Mutating a minibinder against a 7,8-dihydroneopterin aldolase

The starting design is an 81-residue, three-helix minibinder that sits against a short helix and nearby loops of 7,8-dihydroneopterin aldolase from Alienimonas. All structures and binding changes here are predictions from a computational model, not experimental observations.

Target sequence: MNLDRVVVRDLLCRGILGIHPEERVTPQAVRVSLTLECDTRPAAASERIEDAVDYSAVADRARTLVETGGFQLVETLCDRIAAACLEDPRVRACVVRVEKPDALPDAAGVGVTIRREQADEADWDTREFIAPTADR

Starting binder: GNAALERRKEALYQEFQRLLEKGDNSPAEQLRAFEIAIEFLEIRIALAASRDDVSEAQRERIVRHYENKLEEVKRQMRASQ

Predicted structure:
Amino acid sequence: MNLDRVVVRDLLCRGILGIHPEERVTPQAVRVSLTLECDTRPAAASERIEDAVDYSAVADRARTLVETGGFQLVETLCDRIAAACLEDPRVRACVVRVEKPDALPDAAGVGVTIRREQADEADWDTREFIAPTADR
Amino acid sequence: GNAALERRKEALYQEFQRLLEKGDNSPAEQLRAFEIAIEFLEIRIALAASRDDVSEAQRERIVRHYENKLEEVKRQMRASQ
């Protein structure tokens, strides 16, 4: 089953990101790209904004994380942005790309892309008394 | 030379890591963080300038890249005074 994709492409932010001494004291350009996998048919049918994934709110959350997070690892920032993407349960999966355009001479950027999916209903507070699997 | 510069760069990095791990840095510690960043970049520039395994044009681009970063750190340090 293929879901539709809501896209925020190349959101340009500035913030502290990285482990090198200069990165810790000087904000740098940080480029964020998001893909939010969801069903867009309800919004198309109703034309009500409440039925659409709010990509502006997600972009604002991503920008705030870059601007205020001071993360050391790009991976950590990606993971935190993905968590924000998945706060709306209608987003079934997301792809998050975070790049540092100025990190490496002659490269357009270096960075990380991750994919995260909605978890099944949390089973830690609903765990049943089901016997362990047969391989025991 | 380059071995001594690499050792100095590692020492600066270790000192910087201690500041980062401490957190809640005093004004003097914040200034020290800028001083470390400046010297760290100066070493990277010196190492880049001494490379003989790339073309002159490539060497100049690498040096310019770090010089631009150094100028930005210096600008941020002045703004924090």
């Amino acid at each position: 089953m293929n879901l539709d994709r809501v896209v925020v492409r190349d959101l340009l932010c500035r913030g502290i990101l990285g482990i090198h001494p200069e990165e810790r004291v000087t904000p740098q350009a940080v480029r964020v790209s998001l893909t939010l996998e969801c069903d867009t048919r309800p919004a198309a049918a109703s034309e009500r904004i409440e039925d659409a994934v709010d990509y502006s709110a997600v972009a604002d959350r991503a920008r705030t994380l870059v601007e205020t997070g001071g993360f050391q690892l790009v991976e950590t920032l990606c993971d935190r942005i993905a968590a924000a993407c998945l706060e709306d349960p209608r987003v079934r999966a997301c792809v998050v790309r975070v790049e540092k355009p100025d990190a490496l001479p002659d490269a357009a950027g270096v960075g990380v892309t991750i994919r995260r999916e909605q978890a099944d209903e949390a089973d830690w507070d609903t765990r049943e008394f089901i016997a362990p699997t047969a391989d025991r | 030379g380059n071995a001594a510069l690499e050792r100095r760069k590692e020492a600066l990095y270790q000192e910087f890591q201690r500041l980062l791990e401490k957190g809640d840095n005093s004004p003097a510690e914040q200034l020290r963080a800028f001083e470390i960043a400046i010297e760290f970049l100066e070493i990277r520039i010196a190492l880049a300038a001494s490379r003989d395994d790339v073309s002159e044009a490539q060497r100049e681009r690498i040096v310019r890249h770090y010089e631009n970063k150094l100028e930005e750190v210096k600008r941020q340090m002045r703004a924090s005074q």

Binder helices 1 and 2 cover target Pro21, Glu22, Arg24 and Val25, with binder Arg44 forming a salt bridge to that glutamate. Helix 3 reaches target Glu22, Thr26 and the loop from Asp102 to Asp106. Each mutant is built on and compared with the baseline, the best design so far. Mutations are always in the binder, and target residues are labelled as such.

1. Ala37Gly + Arg61Gln + His65Phe + Lys69Arg. In helix 2, Ala37 rests on target Pro21 and Glu22. In helix 3, Arg61 pairs with target Asp106, His65 lies on target Leu104 and Pro105, and Lys69 hydrogen-bonds to the target Asp102 backbone. Predicted binding is much weaker. Phe65 and Arg69 preserve the old contacts, but Gly37 hardly reaches the target and Gln61 trades the salt bridge for hydrogen bonds. Lost packing, lost charge pairing and glycine's poor helix propensity could all contribute.

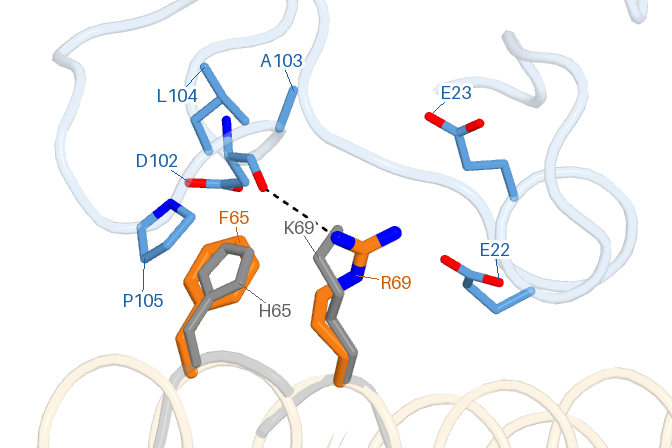
His65Phe and Lys69Arg near target Glu22 and Asp102 to Pro105, with old side chains gray, new ones orange and target residues blue. Only one of the repeated predictions is pictured each time, with dashes for its possible hydrogen bonds; the discussion ignores those that don't recur across predictions.

2. His65Gln. This replaces the ring lying on target Leu104 and Pro105. The mutant scores below the baseline. Gln65 keeps target Pro105 and hydrogen-bonds to the target Asp102 backbone, but leaves target Leu104, while Lys69 loses its own backbone bond. A flexible amide probably covers this nonpolar patch less well than a ring.

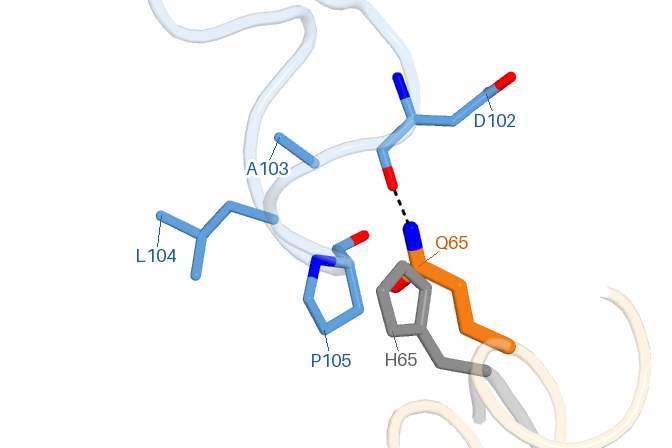
His65Gln beside target Asp102, Leu104 and Pro105.

3. Ala37Ile + Phe40Leu + Leu41Met + Arg61Gln. The helix 2 residues sit over target Pro21 and Glu22, and Arg61 bridges to target Asp106. The calculation disfavors the combination. The helix 2 replacements keep their partners and Ile37 adds target Val25, but Ile36 comes off target Pro21 and Gln61 bonds only to the target Pro105 backbone. Crowding near target Pro21 or the missing salt bridge may be responsible.

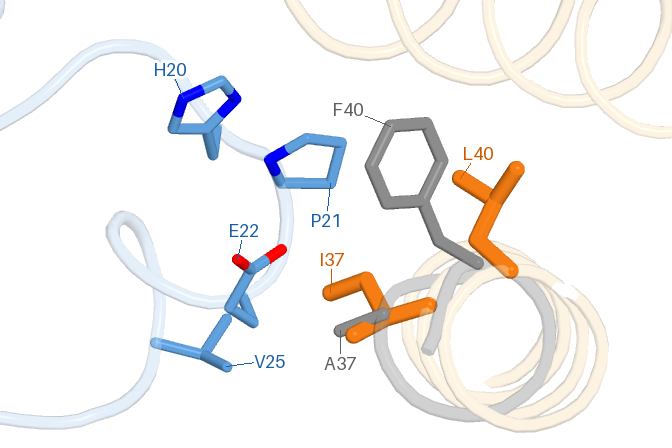
Ala37Ile and Phe40Leu with target His20, Pro21, Glu22 and Val25.

4. Tyr13Phe. Tyr13, in helix 1, only grazes target Ile19 and Pro21. Predicted binding is stronger, and this becomes the baseline. Phe13 packs against both residues, likely because a ring without a hydroxyl settles more easily onto a nonpolar surface.

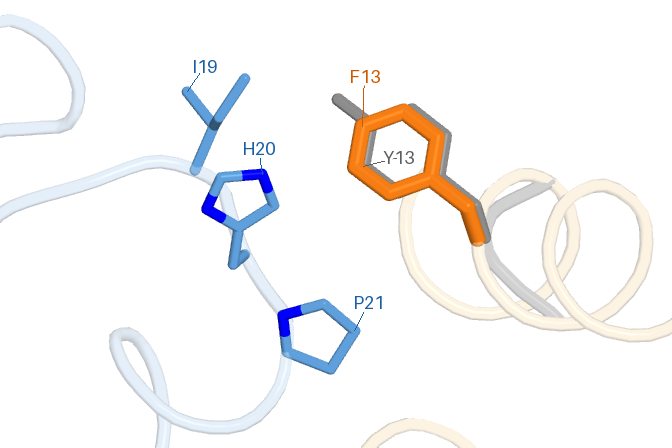
Tyr13Phe next to target Ile19, His20 and Pro21.

5. Lys69Val. The lysine donates a hydrogen bond to the target Asp102 backbone. The valine version scores below the baseline. Val69 touches target Glu22 but cannot make that bond. His65 also loses a bond to the same backbone, and Ala37 leaves target Glu22. A long, positive donor seems better suited to these acidic surroundings.

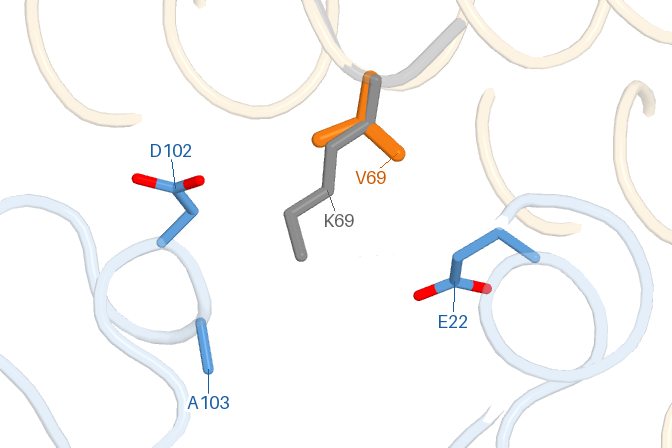
Lys69Val with target Glu22, Asp102 and Ala103.

6. Phe13Ile + Leu20Tyr + Phe34His + Glu72Lys. Phe13 covers target Ile19 and Pro21, while the other three touch target Arg24, Val25 and Thr26, respectively. Predicted binding weakens. Ile13 makes no lasting contact, Tyr20 shifts to target Gln72, His34 stays on target Val25, and both Lys72 and Gln76 lose their packing on target Thr26. Arg44 gains a hydrogen bond to target His20. Losing the Phe13 ring is a plausible cause, though it is not isolated.

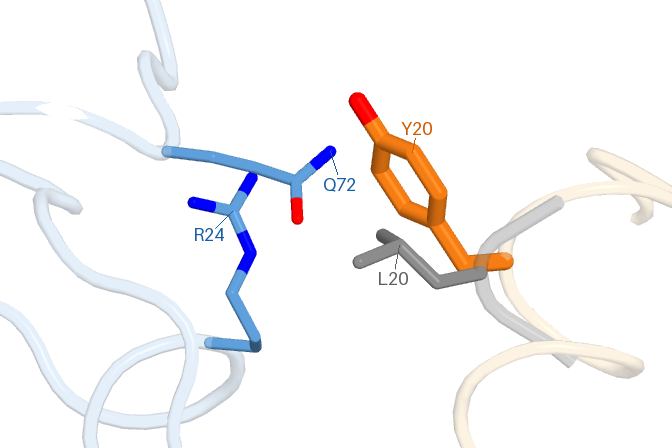
Leu20Tyr with target Arg24 and Gln72.

7. Phe40Tyr + Leu41Val + Arg44Lys + Glu72Asp. Phe40 lies on target His20 and Pro21, Leu41 and Arg44 engage target Glu22, and Glu72 rests on target Thr26. The calculation favors this mutant, so all four mutations enter the baseline. Tyr40 keeps the ring packing and adds a hydrogen bond to target His20, while Val41 and Lys44 retain their predecessors' roles. Packing on target Thr26 fades, as do the contacts of Ala37 with target Glu22 and Val73 with target Val25. The new bond is an attractive explanation, but the credit belongs to the set.

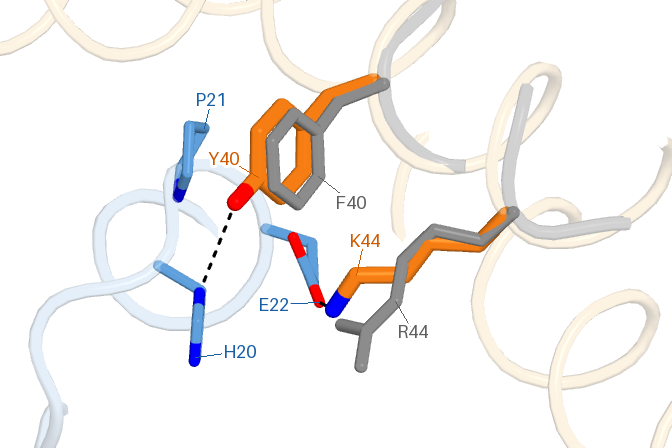
Phe40Tyr and Arg44Lys facing target His20, Pro21 and Glu22.

8. His65Phe. Here the histidine on target Leu104 and Pro105 is changed alone. Predicted binding is about the same, and His65 stays. Phe65 keeps both contacts and extends to target Asp102 and Ala103. Either ring apparently serves, which suggests that the other mutations drove the drop in mutant 1.

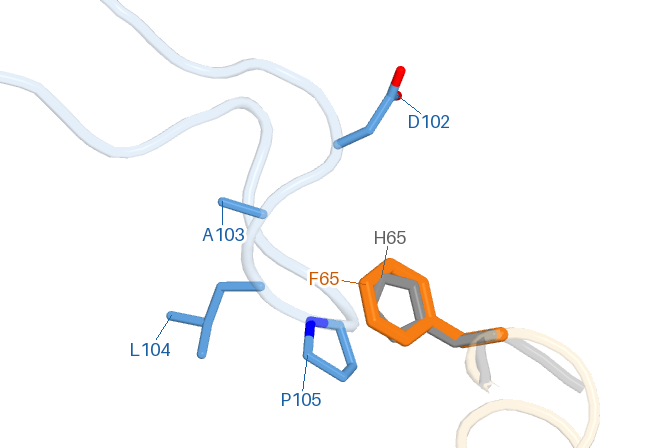
His65Phe along target Asp102 to Pro105.

9. Ala33Tyr. This helix 2 alanine just brushes target Val25. The mutant scores level with the baseline and is not kept. Tyr33 gets no better hold, so its bulk probably lies outside the interface. Ala37 regains target Glu22, while Phe16 loses target Val25.

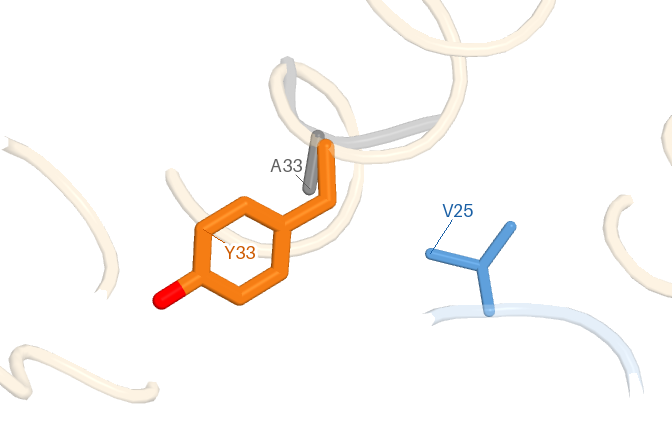
Ala33Tyr near target Val25.

10. Gln30Arg. Gln30, in helix 2, has no persistent target contact. The calculation shows no real preference, and the baseline stands. Arg30 finds no partner either, so its charge is presumably too distant to help. Ala37 picks up target Glu22 and Phe13 slips off target Pro21.

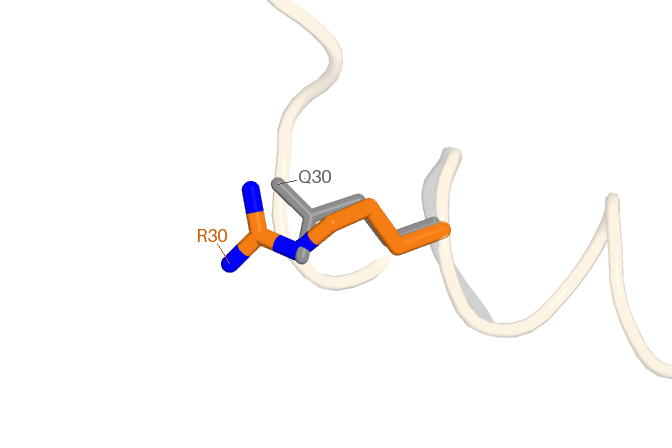
Gln30Arg, with no target residue close enough to draw.

11. Ala57Glu. This helix 3 position is also clear of the target. Predicted binding is essentially unchanged, so Ala57 remains. Glu57 makes no stable contact and likely faces solvent. Ala37 again touches target Glu22, a contact that seems to come and go with little consequence.

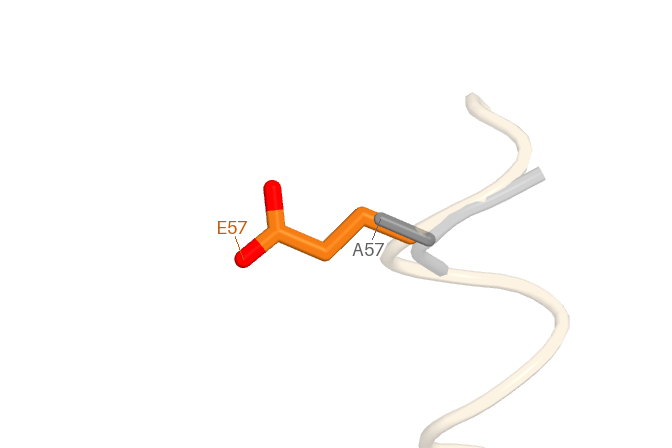
Ala57Glu, with no target residue in drawing range.

12. Gln17Leu + Phe34Leu + Ile36Val + Gln76Asn. Phe34 presses on target Val25 and Ile36 on target Pro21. Gln17 skims target Ile19 and Gln72, and Gln76 skims target Val25 to Pro27. The result is far below the baseline. Leu17 and Asn76 remain marginal and Leu34 keeps target Val25, but Val36 scarcely reaches target Pro21, and Tyr40 trades packing on target His20 for Glu22. Smaller side chains may leave the central patch underfilled.

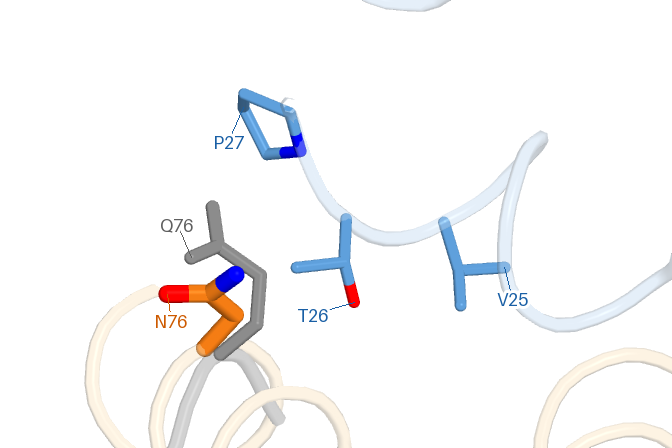
Gln76Asn beside target Val25, Thr26 and Pro27.

13. Met77Phe. Met77, late in helix 3, makes no consistent contact. The mutant scores about even and is set aside. Phe77 also stays off the target, probably leaving its ring nothing there to bury.

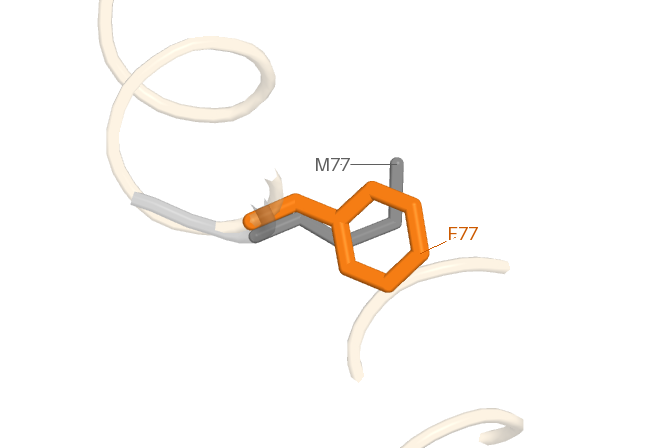
Met77Phe, with no target residue near enough to show.

14. Leu20Tyr + Ala37Phe + Tyr40Ile + Val41Lys. Leu20 grazes target Arg24, Ala37 sits on target Pro21, Tyr40 holds target His20 and Pro21, and Val41 meets target Glu22. The calculation strongly disfavors this set. The model cannot place the binder reliably, so there are no new contacts to interpret. A large ring in alanine's space and the loss of Tyr40 are reasonable suspects.

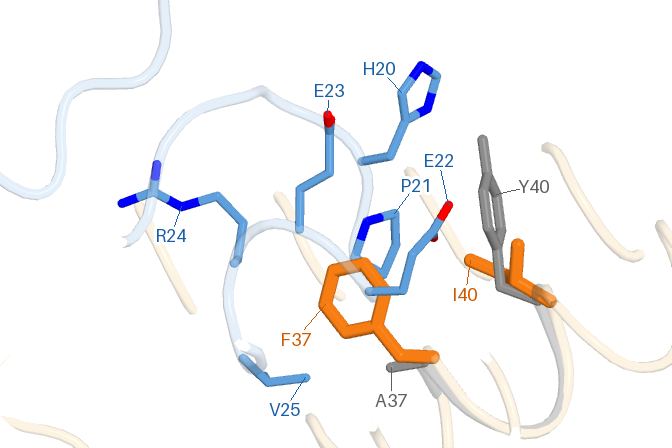
Ala37Phe and Tyr40Ile, laid onto the baseline's pose, with target His20 to Val25.

15. Tyr40Ile + Val41Leu + Lys44Arg + Lys69Asp. Tyr40 bonds to target His20, Val41 and Lys44 engage target Glu22, and Lys69 bonds to the target Asp102 backbone. Predicted binding is far weaker. Leu41 and Arg44, the starting residues, keep their contacts. Ile40 retains only target Pro21, Asp69 loses touch with the target, and helix 1 gives up target Ile19 and Val25. The lost hydrogen bonds, plus a negative charge near target acids, probably account for much of this.

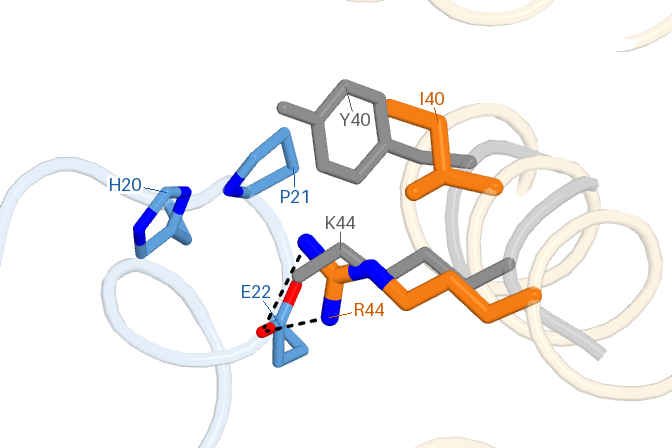
Tyr40Ile and Lys44Arg at target His20, Pro21 and Glu22.

16. Gln76Trp. The glutamine lightly touches target Val25, Thr26 and Pro27. The calculation rates the two about equally, and Gln76 stays. Trp76 does pack on target Thr26 and Pro27, so extra contact at this edge seems to buy little.

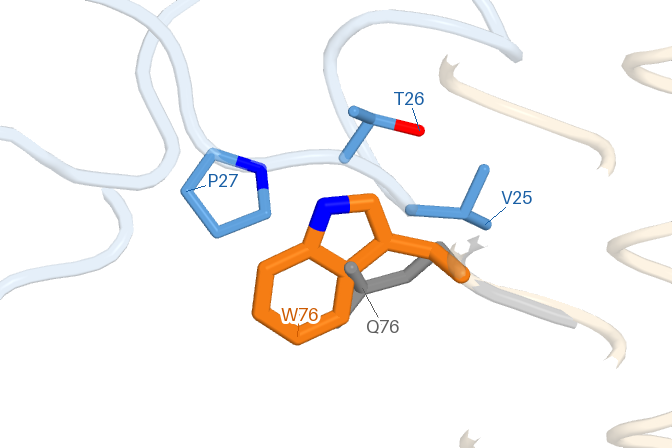
Gln76Trp against target Val25, Thr26 and Pro27.

17. Phe16Tyr + Phe34Met + Tyr40Phe + Val41Ala. Phe16 spans target Pro21, Arg24 and Val25, and Phe34 shares that valine. Tyr40 bonds to target His20, and Val41 rests on target Glu22. This mutant scores far below the baseline. Met34 keeps its contact, but Tyr16 loses target Val25, Ala41 falls short of the target, and Phe13 leaves target Pro21. Phe40 still packs but cannot hydrogen-bond, and Lys44 bonds to target His20 instead. Several small losses likely add up.

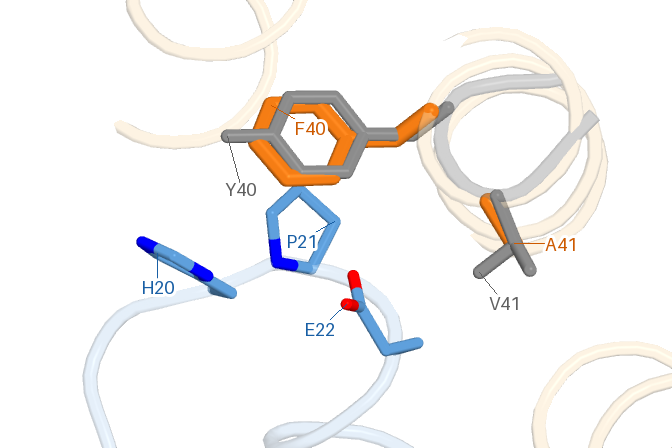
Tyr40Phe and Val41Ala near target His20, Pro21 and Glu22.

18. Ala33Asn. The alanine is only in slight contact with target Val25. Predicted binding shows no clear change, and the mutation is not kept. Asn33 is just as peripheral as Tyr33 was, suggesting a tolerant position.

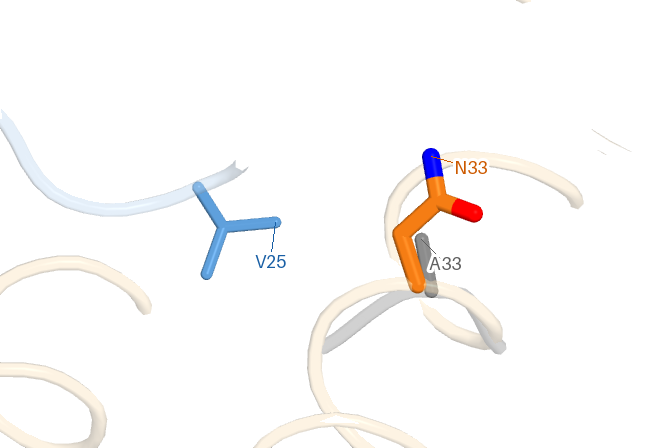
Ala33Asn near target Val25.

The best design overall is mutant 7, carrying Tyr13Phe + Phe40Tyr + Leu41Val + Arg44Lys + Glu72Asp. Its interface is modelled with confidence, and its predicted binding is stronger than the starting design's.

Final binder: GNAALERRKEALFQEFQRLLEKGDNSPAEQLRAFEIAIEYVEIKIALAASRDDVSEAQRERIVRHYENKLEDVKRQMRASQ

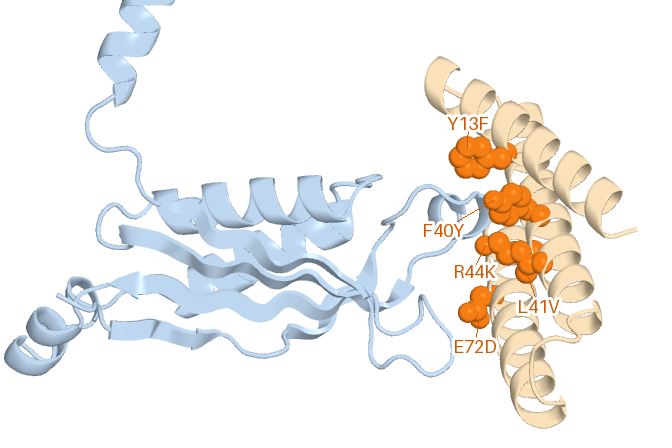
The final complex, with the target pale blue, the binder pale orange and side chains that differ from the start as orange spheres.

The predictions favor a close nonpolar fit around target Ile19, Pro21 and Val25. Binder Phe13 has the most direct support. Phe16, Phe34, Ile36 and a small Ala37 complete the patch, although they were only changed in groups. Target His20 appears to suit Tyr40, which offers both a ring and a hydroxyl. Target Glu22 takes a positive residue at binder position 44, with aliphatic packing from positions 41 and 73.

Along the target's Asp102 to Asp106 loop, the calculation favors a ring at binder position 65 (His or Phe) and Lys69 as a donor to the backbone. Arg61 looks worth keeping for its salt bridge, though it was never changed alone.

On these predictions, avoid glutamine at binder position 65 and valine or aspartate at 69, and be wary of resizing Ala37, shrinking the central hydrophobic residues or removing the ring at 40. The substitutions tried singly at peripheral positions 30, 33, 57, 76 and 77 bring no predicted gain, even when they add contact.